# Varying a minibinder against archaeal ribosomal protein L18e

The target was the 50S ribosomal protein L18e from Archaea.

Target sequence: MYGTSNVNLRILIASLKKKSNFWKKVSELLSVPARKRITVNLGKLNDYKDGDIVVIPGKLVAGGQLDKKLTISCWRFSEAVLTKIKNSGSKVVSLHDLAMKDSNGNTLRLVA

Starting binder sequence: SSPREEFRAFLVEQDMSIKRYLEKELRKKPGMSEAEIQRELAKFEAQMKKDIAAEMAEEKKELLAAQ

Modelled complex:
Amino acid sequence: MYGTSNVNLRILIASLKKKSNFWKKVSELLSVPARKRITVNLGKLNDYKDGDIVVIPGKLVAGGQLDKKLTISCWRFSEAVLTKIKNSGSKVVSLHDLAMKDSNGNTLRLVA
Amino acid sequence: SSPREEFRAFLVEQDMSIKRYLEKELRKKPGMSEAEIQRELAKFEAQMKKDIAAEMAEEKKELLAAQ
Repeated sequence: MYGTSNVNLRILIASLKKKSNFWKKVSELLSVPARKRITVNLGKLNDYKDGDIVVIPGKLVAGGQLDKKLTISCWRFSEAVLTKIKNSGSKVVSLHDLAMKDSNGNTLRLVA
Repeated sequence: SSPREEFRAFLVEQDMSIKRYLEKELRKKPGMSEAEIQRELAKFEAQMKKDIAAEMAEEKKELLAAQ
């Protein structure tokens, strides 16, 4: 069994593995131990365009500013990120809910 | 609501979405009784509460360390 202690995350990973190659890649990136999961600074998300749906298979942290209106999906984010997301007019959606709406992931942007 | 309350609500919403998936998968299994399904969902909820509490504590610790 791969190296996460969070039982609920393991259920999510199993769900994503059953979907497209996009979501399989997301599940692989989530399967690593927590200390090895990716961390993305919020400012990196300015590389995307208004209206993009971005998926972070790890933790989003508050480094930098967000100047785009995005839909953001991640496993975790630091508490400080919420204020910055709200100020940019962006919104957050859970990974599972997004995967249910778009099981192929063809229009989604993987942030790694 | 406060940023901390909104943060907790996100964690709850995410895990409830996963719980709905778990319930759906359990109900597909032939021979699984309603009692067995409810026991598995109760185990999920108990673990969810522990995991959310741990995440809230870790974020508070990180916030205090940044001061």

All structures and outcomes here come from a computer model, so they are plausible predictions that no measurement has confirmed.

1. E6Q, in the binder's first helix, was predicted to be harmless. The glutamate had formed a salt bridge with the target's K86, whereas the neutral glutamine only grazed K86 and L82. That charge pair appeared dispensable, but with nothing gained, the starting design remained the current lead.

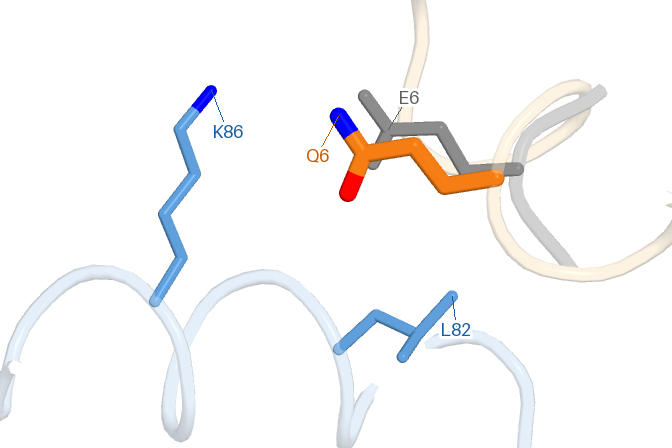
E6Q beside the target's L82 and K86, with the old side chain in gray, the new one in orange and target residues in blue. Throughout, dashed lines are the polar contacts of just the one model drawn; the text counts only contacts that most of the models share.

2. With L11E, also in the first helix, predicted affinity was lower. Leucine had rested against the target's R76, and the model could not place the glutamate variant with confidence. An acid beside an arginine looks attractive, but arginine also has a hydrocarbon stem, which a nonpolar neighbor may suit better. The substitution was dropped.

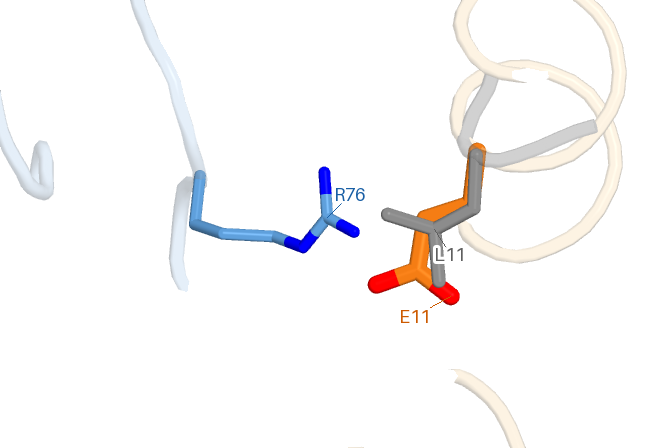
L11E and the target's R76.

3. L22Y, farther along that helix, improved the modelled interface. Both leucine and tyrosine lay against the target's I11, so the contacts alone did not explain the gain. The broad aromatic ring may have covered the isoleucine more fully. This variant became the current lead.

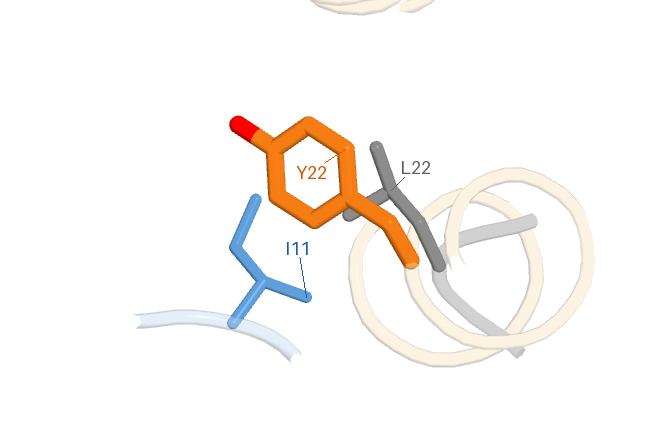
L22Y next to the target's I11.

4. E55P, in the second helix, ranked level with the current lead. Glutamate had made salt bridges with the target's K59 and R76, while proline found no lasting partner. New contacts elsewhere, including binder I18 against target H96 and binder Q47 against target N6, may have offset the loss. The lead kept E55.

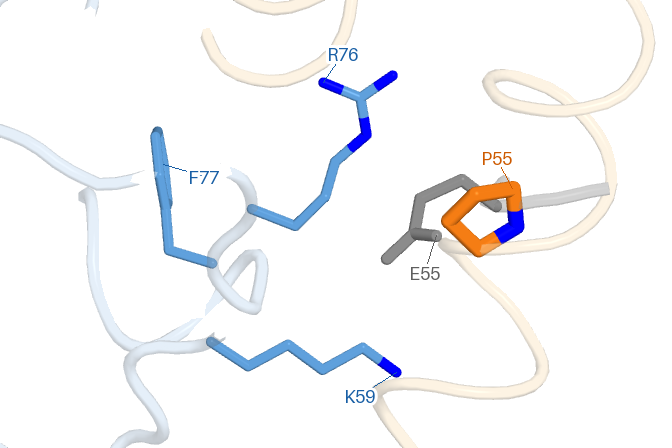
E55P with the target's K59, R76 and F77.

5. R4N, near the start of the first helix, was inferior by the score. Arginine had lain along the target's E79 and paired with its charge. The shorter, neutral asparagine managed only a backbone hydrogen bond to that residue, apparently too little compensation in this design. R4 stayed.

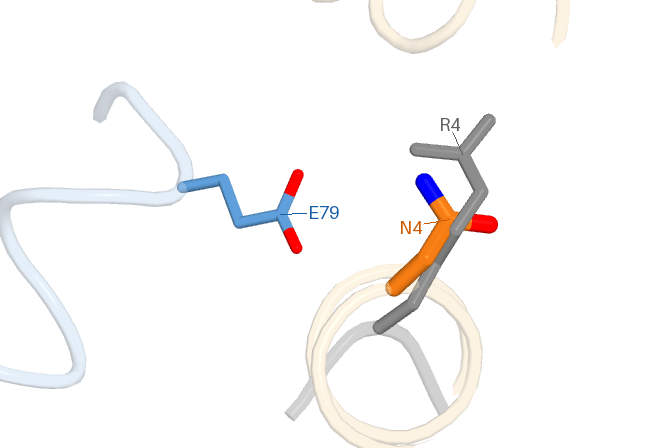
R4N near the target's E79.

6. P3F left predicted affinity about the same. Proline had only skimmed the target's E79 and L82, whereas phenylalanine settled against L82 and T83. Binder E6 also came to rest on L82, and binder R4 added a backbone hydrogen bond to target E79. Extra contact at this end of the helix brought no evident benefit, and the substitution was not kept.

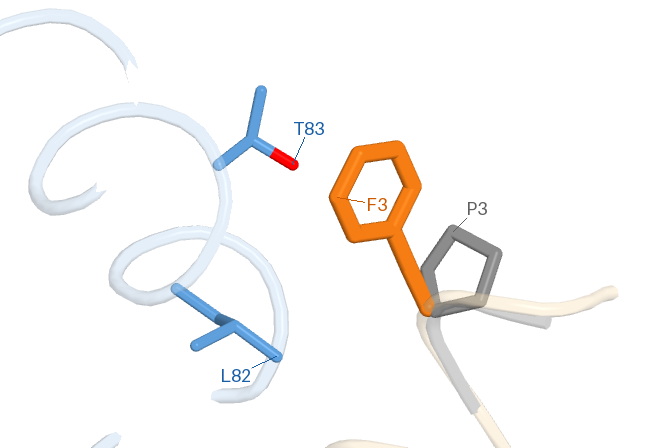
P3F alongside the target's L82 and T83.

7. The modelled interface deteriorated with L11P. Proline hardly reached the target's R76, which leucine had leaned on. Farther along, binder S17 and Y21 lost hydrogen bonds to target H96 and K18, and binder E25 lost its salt bridge to K18. Binder D15 and I18 gained contacts with target N8, but that did not rescue the variant. Proline lacks the backbone hydrogen-bond donor a helix needs, so it may have disturbed the helix as well as removing nonpolar contact. L11 was retained.

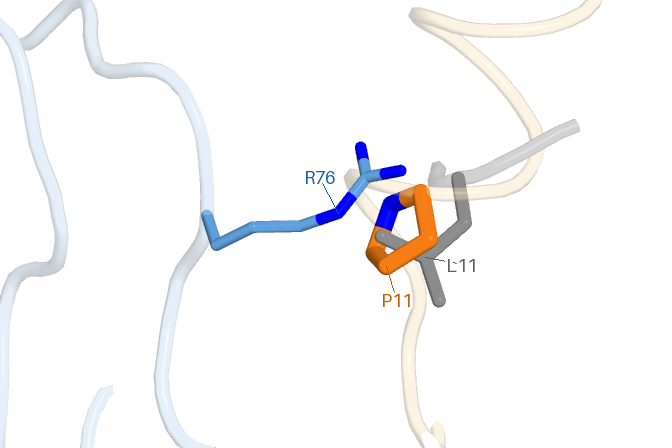
L11P facing the target's R76.

8. F10M, in the first helix, made no real difference to the ranking. Phenylalanine had touched the target's F77, V92 and V93; methionine kept F77 and V92 and reached L82 in place of V93. A flexible nonpolar chain seemed to serve this hydrophobic patch as well as a ring. The current lead was unchanged.

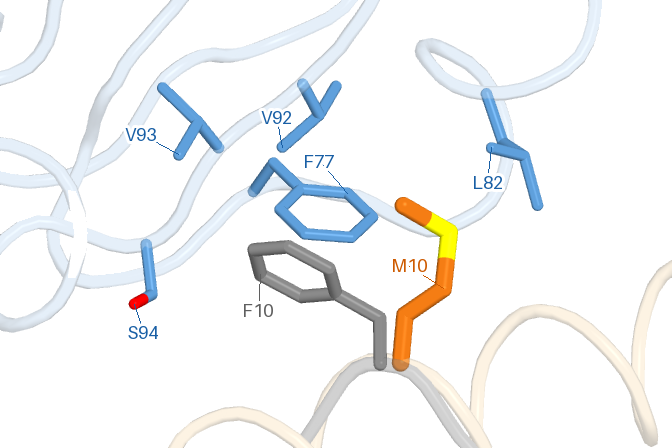
F10M among the target's F77, L82, V92, V93 and S94.

9. F7L, a helical turn earlier, was predicted to be helpful. Phenylalanine had sat against the target's F77, S78 and E79. Leucine held on to F77 and E79 and exchanged S78 for L82, while binder F10 lost touch with target V92. The smaller branched side chain may have fitted better between the target's F77 and L82. The new lead carried F7L/L22Y.

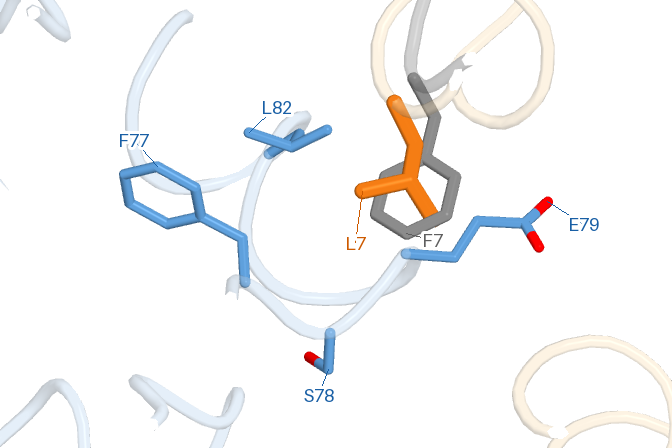
F7L with the target's F77, S78, E79 and L82.

10. R8H was neutral by the score. Neither arginine nor histidine at this first-helix position made sustained contact with the target, which probably explained why the exchange mattered so little. It was not carried forward.

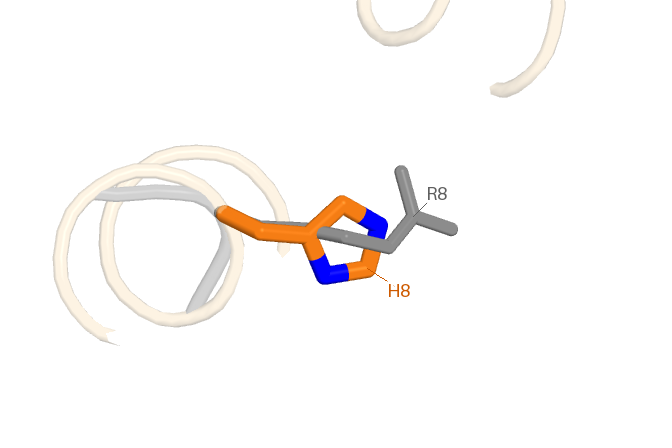
R8H, with no target residue near enough to be drawn.

11. F44Y, in the second helix, ranked alongside the current lead. Phenylalanine had contacted the target's N8 and I11, with a backbone hydrogen bond to N8. Tyrosine kept both neighbors, still hydrogen-bonded to N8 and also reached target V7. Binder D15 and I18 gained contacts with N8, but binder Q14 and S17 lost hydrogen bonds to target W75 and H96. Gains and losses may have cancelled, and F44 stayed.

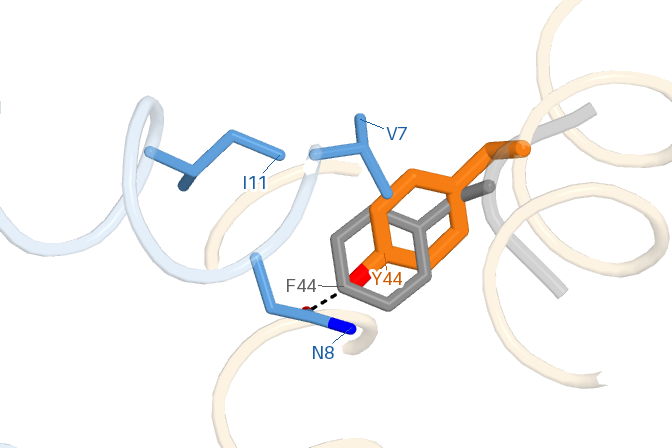
F44Y beside the target's V7, N8 and I11.

12. Predicted affinity was much lower with Q14N, in the middle of the first helix. Glutamine had nestled against the target's W75 and S94 and hydrogen-bonded to the W75 backbone. Asparagine, the same amide on a chain one carbon shorter, touched only S94. Binder S17 and F44 also lost backbone hydrogen bonds to target H96 and N8, although binder D15 and I18 gained contacts. Because F44Y had shed the W75 hydrogen bond without penalty, the likelier problem was a side chain too short to fill this site. The lead kept Q14.

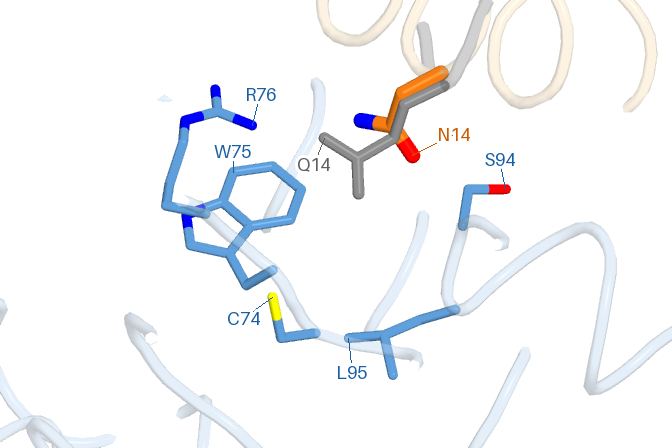
Q14N amid the target's C74, W75, R76, S94 and L95.

13. The charge reversal E55K was predicted to be harmless. Glutamate's salt bridge and close contact with the target's R76 gave way to a hydrogen bond from lysine to the target's F77 backbone. Binder F10 gained target V92 and V93, while binder L7 left target L82 and binder Q14 and S17 each lost a hydrogen bond. As with E55P, the acid seemed optional, but the current lead stood.

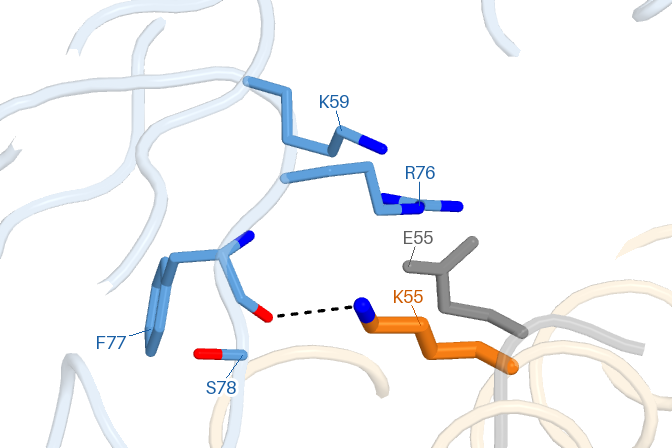
E55K near the target's K59, R76, F77 and S78.

14. R4S neither raised nor lowered predicted affinity appreciably. Arginine's packing and salt bridge with the target's E79 were replaced by hydrogen bonds to that residue, involving both backbone and side chain. A small polar residue could apparently stand in for the charge pair here. R4 remained in the lead.

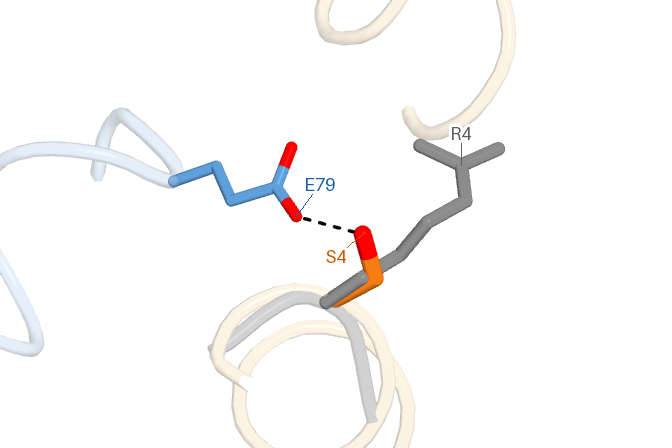
R4S and the target's E79.

15. F10V scored on a par with the current lead. Phenylalanine had met the target's F77 and S94, and the much smaller valine met F77 and L82. Binder S17 lost its hydrogen bonds to target H96, while binder Q14 gained one to the target's L95 backbone and binder I18 reached target W75. Like methionine, valine preserved nonpolar contact with F77, which may be what this position mainly supplied. It was not adopted.

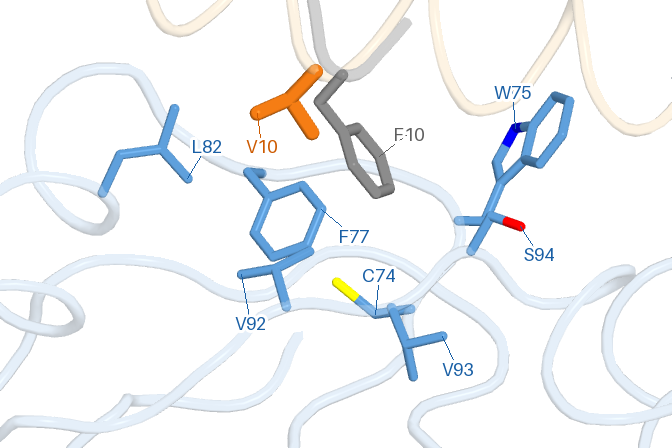
F10V with the target's C74, W75, F77, L82, V92, V93 and S94.

16. With Q47E, in the second helix, the modelled interface was about as good as before. Glutamine had rested on the target's N8; glutamate lay against target V7 and formed no salt bridge. Binder D15 and I18 picked up N8, while binder L7 lost target F77 and binder Q14 and S17 each lost a hydrogen bond. The added charge offered no apparent advantage, so Q47 stayed.

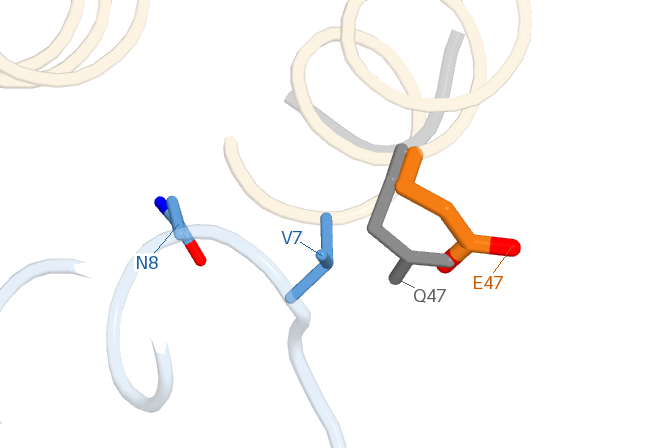
Q47E next to the target's V7 and N8.

17. M48T, at the adjacent position, ranked better. Methionine had merely brushed the target's N8, whereas threonine hydrogen-bonded to it. Binder D15 also bonded to N8, binder I18 reached target H96, and binder Q47 reached target N6. Those additions had also appeared in variants that did not improve, so the likelier cause was the short hydroxyl side chain, a natural partner for an asparagine amide. The current lead became F7L/L22Y/M48T.

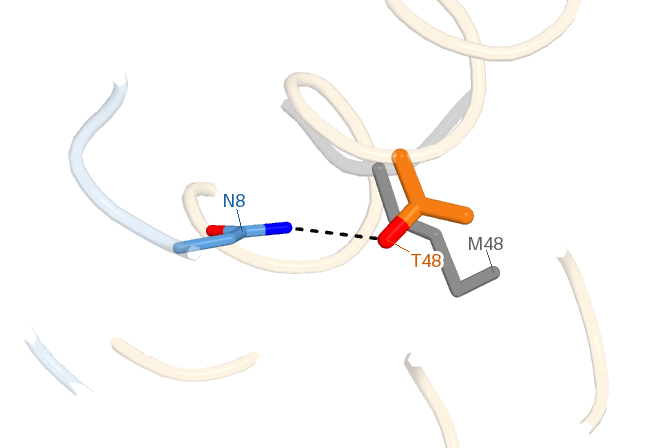
M48T facing the target's N8.

18. R4N, now made on this lead, was predicted to be harmless. Arginine's packing and salt bridge with the target's E79 disappeared, but asparagine kept the backbone hydrogen bond and added a side-chain one. That resembled R4S and differed from the earlier R4N variant, which had only the backbone bond and ranked worse. The extra bond may explain the difference, though the surrounding design had changed too. The lead kept R4.

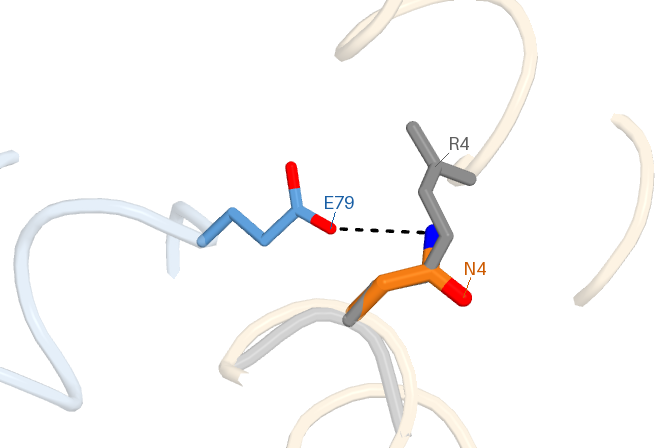
R4N beside the target's E79.

The best design overall was F7L/L22Y/M48T. It ranked far better than the starting binder, and the model was confident in its interface.

Final binder sequence: SSPREELRAFLVEQDMSIKRYYEKELRKKPGMSEAEIQRELAKFEAQTKKDIAAEMAEEKKELLAAQ

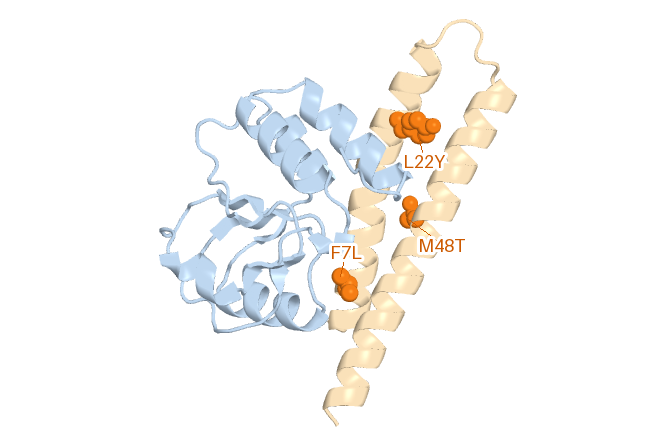
The whole final complex, with the target in pale blue, the binder in pale orange and the side chains that differ from the start as orange spheres.

The predictions favored a binder whose first helix carried much of the interface. Glutamine at binder position 14 filled the site by the target's W75 and S94, and leucine at 11 lay against target R76. Around target F77, leucine beat phenylalanine at binder position 7, while position 10 accepted nonpolar side chains of several sizes. By target I11, tyrosine was preferred to leucine at binder position 22. Binder S17, I18, Y21 and E25 completed this face, contacting the region around target I11, K18 and H96, but were never substituted.

On the second helix, the model favored threonine at 48 to hydrogen-bond with the target's N8, and accepted either phenylalanine or tyrosine at 44. The salt bridges from binder positions 6 and 55 appeared optional. Position 4 did equally well with arginine or with a small polar residue whose side chain bonded to target E79. The predictions argued against glutamate or proline at binder position 11 and, most strongly, against shortening Q14 to asparagine.